The target is the putative ribosomal N-acetyltransferase YdaF from Actinomycetes.

Target sequence: MDTLADGVVTLVRWRPDHRDVQVETVVGSLDHLAAWMPWAIDGYDQAKGDEFLARAAAQWESGEEYNYAIYSPDAELAGSCGLMRREDGWEIGYWLAKSQTGKGYVTRASALLVALAWRLGASQVLIKHDARNVRSGAVPERLGFARAGEEKAEGRLPSACSGVNVVWRLERAG

Starting nanobody, numbered sequentially along its chain: DVQLQESGGGLVQAGGSLRLSCAASGSIDRMAIMGWWRQAPGKEREFVARIDKVGSIYLADSVKGRFTISIDSAENTLALQMNRLKPEDTAVYYCFALRSIKYWGQGTQVTVSS

Modelled complex:
């Protein structure tokens, strides 16, 4: 499961030697990402890239998170997605480089992660997004998730965010 | 480090066929994506075809129905079968592999005469 694919996107397990391309991708979209993502508010550099990749590797080994690089059809790094263990199942998180938005990549990546969650024996999957982030909210809607409530965001609040997260849930059929 | 070596390029008349091969120095099974890009004179390098580790295949619209990509794990090679070639297919063809960073071959010339 180091590689998942649907014929359009390819999800590749993050590795330490991704550092340069991962940092370049985040930095190239920093204004876009910092507006929505708490981890990007203070900028991004090689040290933060190394910390992410080291954490992703440790979380993979423990089974707490499975984080993937998203590759476009022409093998460009498009962003990141992950499957994060929760008490009652898994949560999906994602981000895309600004230039890679609007092409359906997160919807496709999330579908692959839902399938992975079912193979791991989960009964449900969650997606959360800030209420102002309507583009991110279209992803669970297209995938047939149901709205399951709202919750207050914790931590520092990115400039575009309202501080209210919409929670979406998909339950395993049968 | 992975080294990639293309072969099978040449001159062919329009409507003809060529088969490109790419030998890899490291195990092809460790690559997440392998594929072919091409570059015509005066143009940027463009995507042609790829195959990923799970066997999913993606082809550029301009070559769908004419080109086929495959992996021979026993020979540790990537192949591109090119049928019904057109003058527009004239380019240097590059083998490509990705694990986490990109590896490129040196390229092989394909020339399609009208």
């Amino acid at each position: 499961m180091d590689t998942l694919a649907d014929g359009v996107v390819t999800l590749v397990r993050w590795r330490p030697d991704h550092r340069d391309v991962q940092v370049e991708t985040v930095v190239g979209s920093l204004d876009h990402l910092a507006a929505w993502m708490p981890w990007a508010i203070d900028g991004y550099d090689q040290a933060k890239g190394d910390e992410f990749l080291a954490r992703a590797a440790a979380q993979w080994e423990s089974g707490e998170e499975y984080n993937y690089a998203i590759y476009s059809p022409d093998a460009e790094l498009a962003g990141s997605c992950g499957l994060m263990r929760r008490e009652d199942g898994w949560e999906i998180g994602y981000w895309l480089a600004k230039s890679q938005t609007g092409k359906g990549y997160v919807t496709r990546a999330s579908a692959l992660l839902v399938a992975l969650a079912w193979r791991l024996g989960a009964s449900q999957v969650l997606i959360k997004h800030d209420a102002r982030n309507v583009r991110s909210g279209a992803v669970p809607e297209r995938l047939g998730f149901a709205r399951a409530g709202e919750e207050k965001a914790e931590g520092r609040l990115p400039s575009a965010c309202s501080g209210v997260n919409v929670v979406w849930r998909l339950e395993r059929a049968g | 480090d992975v080294q990639l070596q293309e072969s099978g390029g040449g001159l062919v008349q329009a409507g003809g066929s060529l088969r490109l091969s790419c030998a890899a120095s490291g195990s092809i099974d460790r690559m997440a994506i392998m594929g072919w890009w091409r570059q015509a004179p005066g143009k940027e390098r463009e995507f042609v075809a790829r195959i990923d580790k799970v066997g999913s295949i993606y082809l550029a619209d301009s070559v769908k129905g004419r080109f086929t990509i495959s992996i021979d794990s026993a020979e540790n090679t990537l192949a591109l079968q090119m049928n019904r070639l057109k003058p527009e297919d004239t380019a240097v063809y590059y083998c490509f592999a990705l694990r986490s960073i990109k590896y490129w071959g040196q390229g092989t010339q394909v020339t399609v005469s009208s």

Every structure and binding effect described here is computed, not measured.

Q: In the binder's CDR1, Ala32 rests against target Val12, and Ile33 against target Thr10 and Tyr71. What follows from mutating Ala32 to Lys and Ile33 to Asn?

A: Predicted affinity is far lower, and no reliable pose emerges. Polar side chains may suit this largely nonpolar patch poorly.

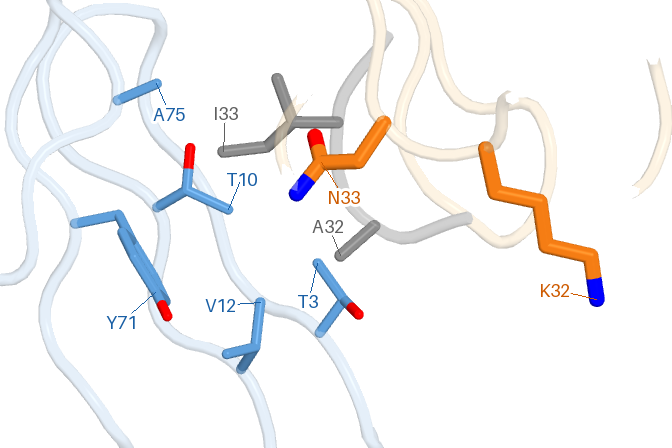
Ala32 to Lys and Ile33 to Asn near target Thr10, Val12 and Tyr71, with old side chains gray, new ones orange and target residues blue. Dashes in these pictures mark polar contacts in a single prediction; the text follows the consensus of the predictions, so the two can differ.

Q: Binder Asp52 grazes target Ala5 and Thr10, Val54 meets Thr3, and Ser100 lies against His18 and hydrogen-bonds to Asp17. What about Asp52 to Thr, Val54 to Thr and Ser100 to Asp?

A: The predicted effect is strongly negative, with no dependable pose. Repulsion between Asp100 and target Asp17 is one possible cause.

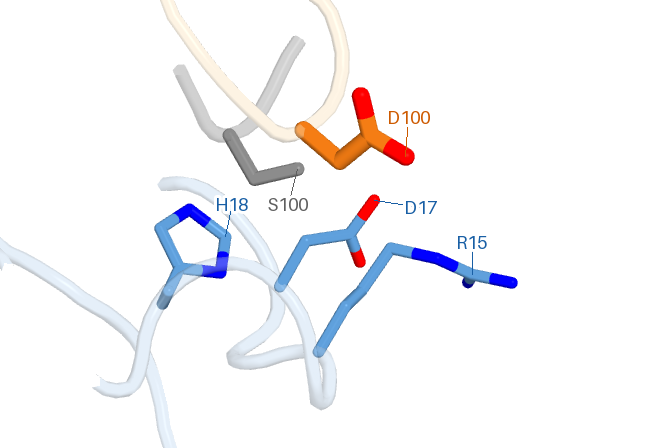
Ser100 to Asp near target Arg15, Asp17 and His18.

Q: How does Ala32 to Val fare on its own, beside target Val12?

A: Predicted affinity is essentially unchanged, and Ala32 stays. Valine also reaches target Thr10, but gains and losses elsewhere seem to cancel.

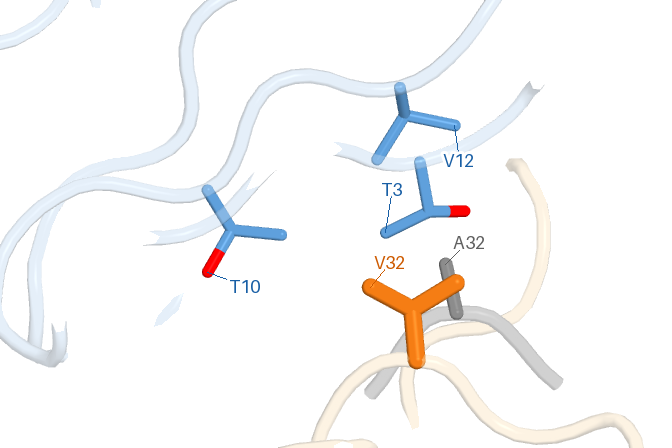
Ala32 to Val near target Thr10 and Val12.

Q: Binder Phe96, in CDR3, leans on target Ala75. What does Phe96 to Pro do?

A: It is predicted to diminish binding sharply, leaving the pose uncertain. Proline removes the aromatic ring and may distort the strand leading into CDR3.

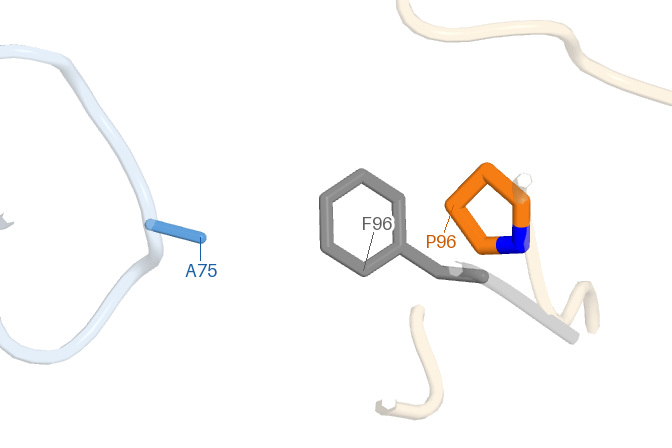
Phe96 to Pro near target Ala75, with the variant laid onto the earlier design's pose.

Q: Binder Ile101 only brushes target Asp17. What happens with Ile101 to Leu?

A: The mutation is predicted to boost binding, making this variant the running best. Leucine touches Asp17 just as lightly, so the contacts do not explain the gain.

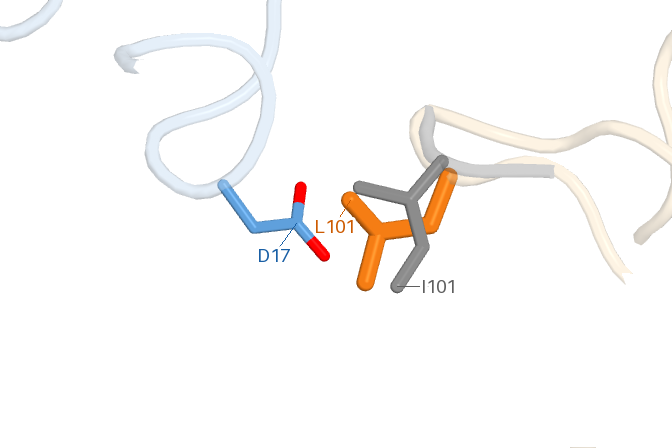
Ile101 to Leu near target Asp17.

Q: Binder Arg50 hydrogen-bonds to the backbone of target Gly7, Val8 and Pro73, while Asp52 and Leu101 make only glancing contacts. What of Arg50 to His, Asp52 to Ile and Leu101 to Tyr?

A: This set is computed to be highly unfavorable. Ile52 meets target Ala5, and Tyr101 hydrogen-bonds to target Asp17 and Asp20, but the shorter His50 loses all of arginine's hydrogen bonds, probably the greater cost.

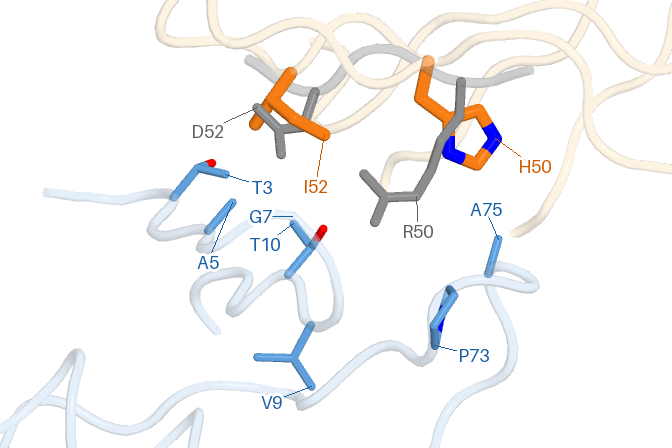
Arg50 to His and Asp52 to Ile near target Ala5, Gly7, Thr10 and Pro73.

Q: Binder Val54 contacts target Thr3 and Ala5, and Leu101 skims Asp17. How do Val54 to Leu and Leu101 to Lys fare?

A: Predicted affinity is lower. Leu54 trades target Ala5 for Leu4, and binder Ile33 leaves target Tyr71. Lys101 forms no salt bridge with Asp17, so its charge apparently earns nothing.

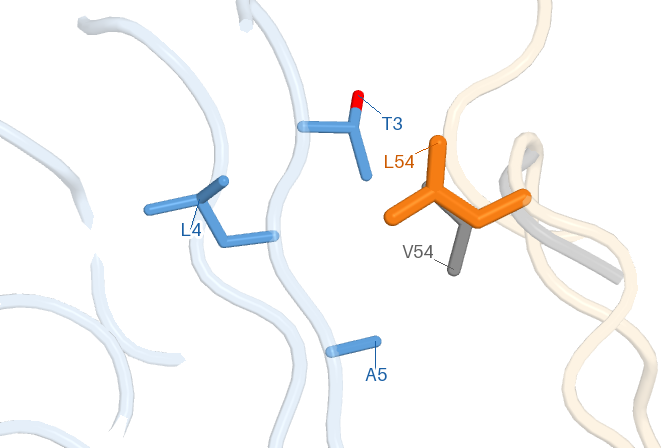
Val54 to Leu near target Thr3, Leu4 and Ala5.

Q: Binder Ile28 has no lasting target contact, and Asp52 grazes target Ala5 and Thr10. What comes of Ile28 to Val and Asp52 to Asn?

A: The predicted effect is positive, and both join the running best. Asn52 hydrogen-bonds to target Thr10, and binder Ser56 to the backbone of target Asp6. The neutral amide may fit better than a carboxylate, though a contribution from Val28, still out of contact, cannot be excluded.

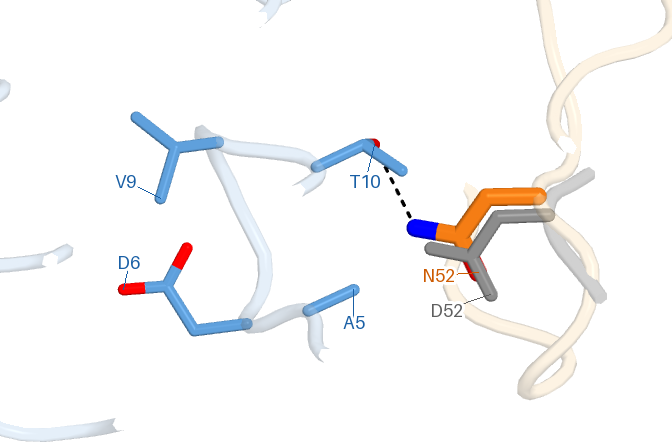
Asp52 to Asn near target Ala5, Asp6 and Thr10.

Q: Binder Lys53 lies along target Thr3. What does Lys53 to Asp bring?

A: Predicted affinity is much lower, although Asp53 keeps the contact and adds a hydrogen bond to Thr3. Negative charge may be unwelcome near the target's acidic N-terminal stretch.

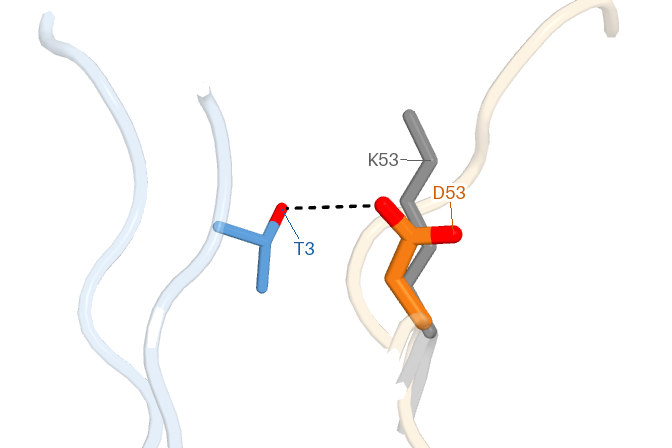
Lys53 to Asp near target Thr3.

Q: Binder Arg99 sits against the like-charged target Arg15, Ser100 hydrogen-bonds to target Asp17, and Leu101 brushes it. What about Arg99 to Tyr, Ser100 to Phe and Leu101 to Phe?

A: Together they are predicted to diminish binding greatly. Tyr99 hardly reaches target Val12, while Phe100 meets Arg15 and Phe101 meets Asp17. The hydrogen bonds to target Asp17 and Thr10 vanish, suggesting that the rings shift the binder.

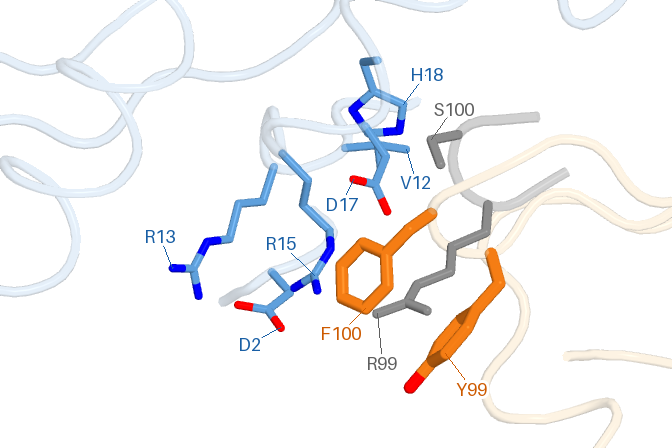
Arg99 to Tyr and Ser100 to Phe near target Val12, Arg15, Asp17 and His18.

Q: Binder Ala32 touches target Val12, and Lys53 touches Thr3. What follows from Ala32 to Ser and Lys53 to Arg?

A: The pair is computed to be unfavorable. Both contacts persist, but Arg53 approaches target Arg15 and Ser32 sets a hydroxyl by a nonpolar side chain. Either could be costly.

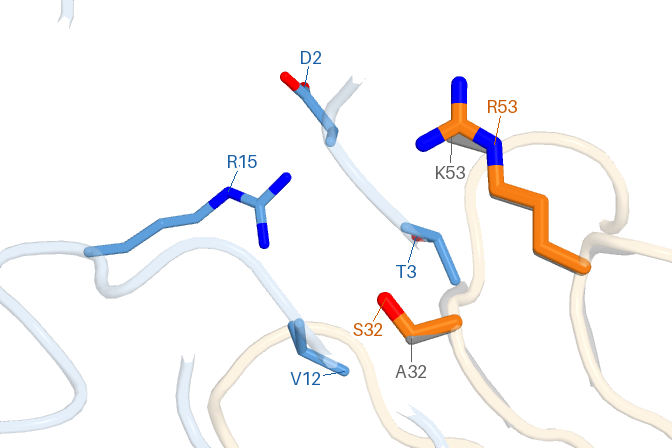
Ala32 to Ser and Lys53 to Arg near target Thr3, Val12 and Arg15.

Q: Binder Val54 now rests on target Ala5, and Arg99 on Arg15. How do Val54 to Met and Arg99 to Tyr fare?

A: Predicted affinity is lower. Met54 keeps the Ala5 contact, and Tyr99 lies against target Val12 and Arg15 without the charge conflict. These contacts leave the loss unexplained.

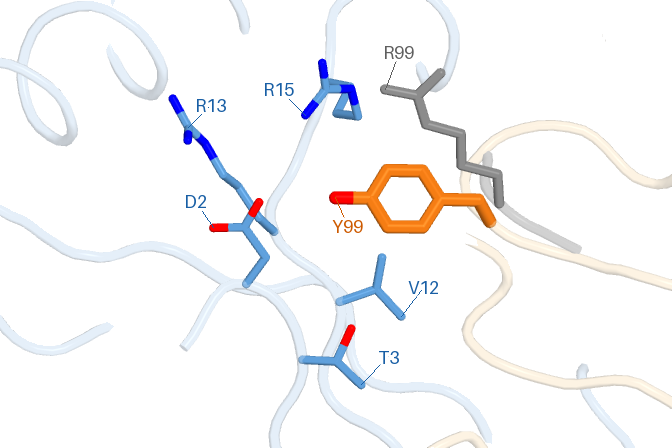
Arg99 to Tyr near target Val12 and Arg15.

Q: Binder Arg30 has no stable target contact, Val54 meets target Ala5, and Ser56 hydrogen-bonds to the Asp6 backbone. What of Arg30 to Glu, Val54 to Leu and Ser56 to Asn?

A: Predicted affinity is higher, and all three enter the running best. Leu54 covers target Leu4 and Ala5, Asn56 trades the hydrogen bond for contact with Asp6 and Gly7, and Glu30 stays clear. Broader coverage may help, but Leu54 also appeared in a losing variant and cannot take the credit alone.

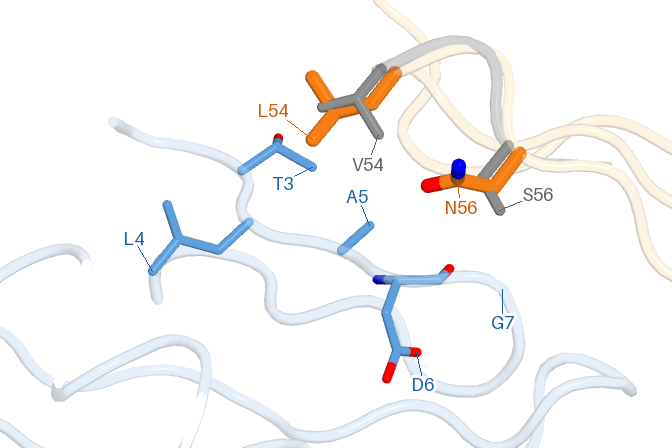
Val54 to Leu and Ser56 to Asn near target Leu4, Ala5, Asp6 and Gly7.

Q: Binder Ile33 touches target Thr10, Tyr71 and Ala75, and Asn56 touches Asp6 and Gly7. What happens with Ile33 to Leu and Asn56 to Leu?

A: The predicted effect is markedly negative. Leu56 keeps both neighbors, but Leu33 retains only Ala75, and binder Asn52 and Arg99 lose their hold on target Thr10 and Arg15. Isoleucine's branching may matter here.

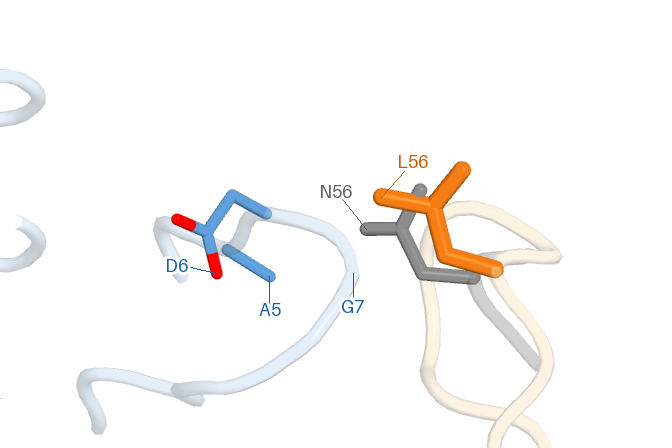
Asn56 to Leu near target Asp6 and Gly7.

Q: Binder Leu98 rests on target Tyr71, Arg99 on Arg15, and Leu101 lightly on Asp17. What about Leu98 to Phe, Arg99 to Phe and Leu101 to Ile?

A: The combination is computed to be very unfavorable. Phe98 adds target Ala75 and Glu76, Phe99 spreads over Val12, Arg15, Asp17 and His18, and Ile101 loses contact. Binder Ala32 and Ile33 leave target Val12 and Thr10, so the rings may displace CDR1.

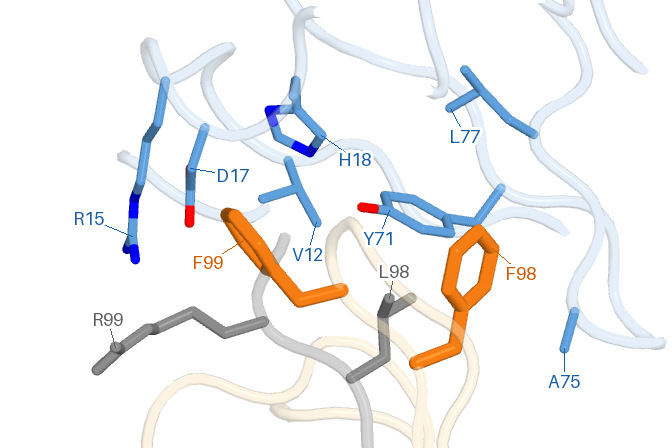
Leu98 to Phe and Arg99 to Phe near target Val12, Arg15, His18 and Tyr71.

Q: Binder Ala32, Tyr58 and Arg99 contact target Val12, Pro73 and Arg15, respectively. What comes of Ala32 to Ile, Tyr58 to Trp and Arg99 to Val?

A: Predicted affinity is far lower, with no trustworthy pose. Crowding at 32 or 58 is plausible, but the causes cannot be separated.

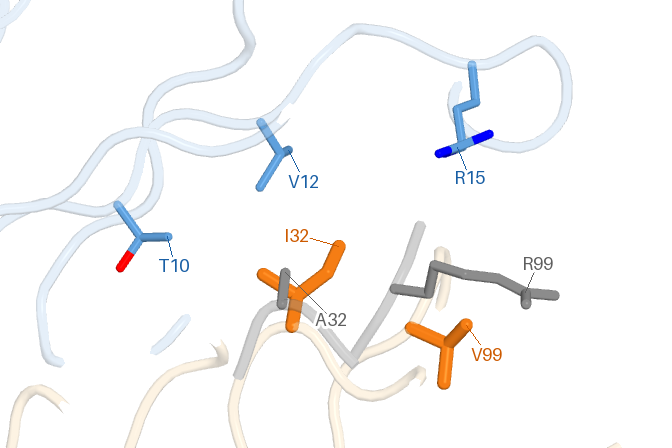
Ala32 to Ile and Arg99 to Val near target Val12 and Arg15.

The overall best carries Ile28 to Val, Arg30 to Glu, Asp52 to Asn, Val54 to Leu, Ser56 to Asn and Ile101 to Leu. Its predicted affinity is far higher than the starting design's, and its interface is modelled with confidence.

Final sequence: DVQLQESGGGLVQAGGSLRLSCAASGSVDEMAIMGWWRQAPGKEREFVARINKLGNIYLADSVKGRFTISIDSAENTLALQMNRLKPEDTAVYYCFALRSLKYWGQGTQVTVSS

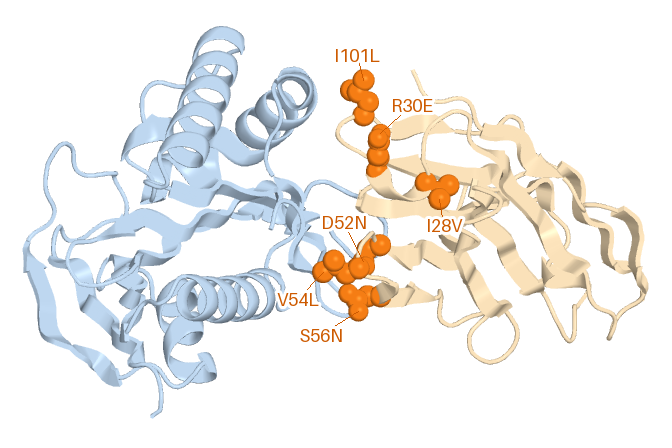
The final complex, with the target pale blue, the binder pale orange and side chains that differ from the start as orange spheres.

Against the target's strands, the predictions favor nonpolar binder residues of modest size: Ala or Val at 32 on Val12, Ile33 on Thr10 and Tyr71, Leu98 on Tyr71, and Leu54 on Leu4 and Ala5. The target's Pro73 to Ala75 loop is covered by the binder's aromatic Trp37, Phe47, Tyr58 and Phe96.

The favored polar contacts run from binder Arg50 to the target's loop backbones, Asn52 to Thr10, Ser100 to Asp17 and Lys102 to Glu76, with Asn56 beside Asp6 and Gly7. Lysine is preferred at 53 and leucine at 101. Arg99 stays despite facing target Arg15, since every variant replacing it fares worse, though always alongside other mutations.

The predictions argue against Asp53, Pro96 and clusters of new aromatic rings in CDR3, and against gaining contacts at the expense of those to target Thr10, Val12 and Tyr71.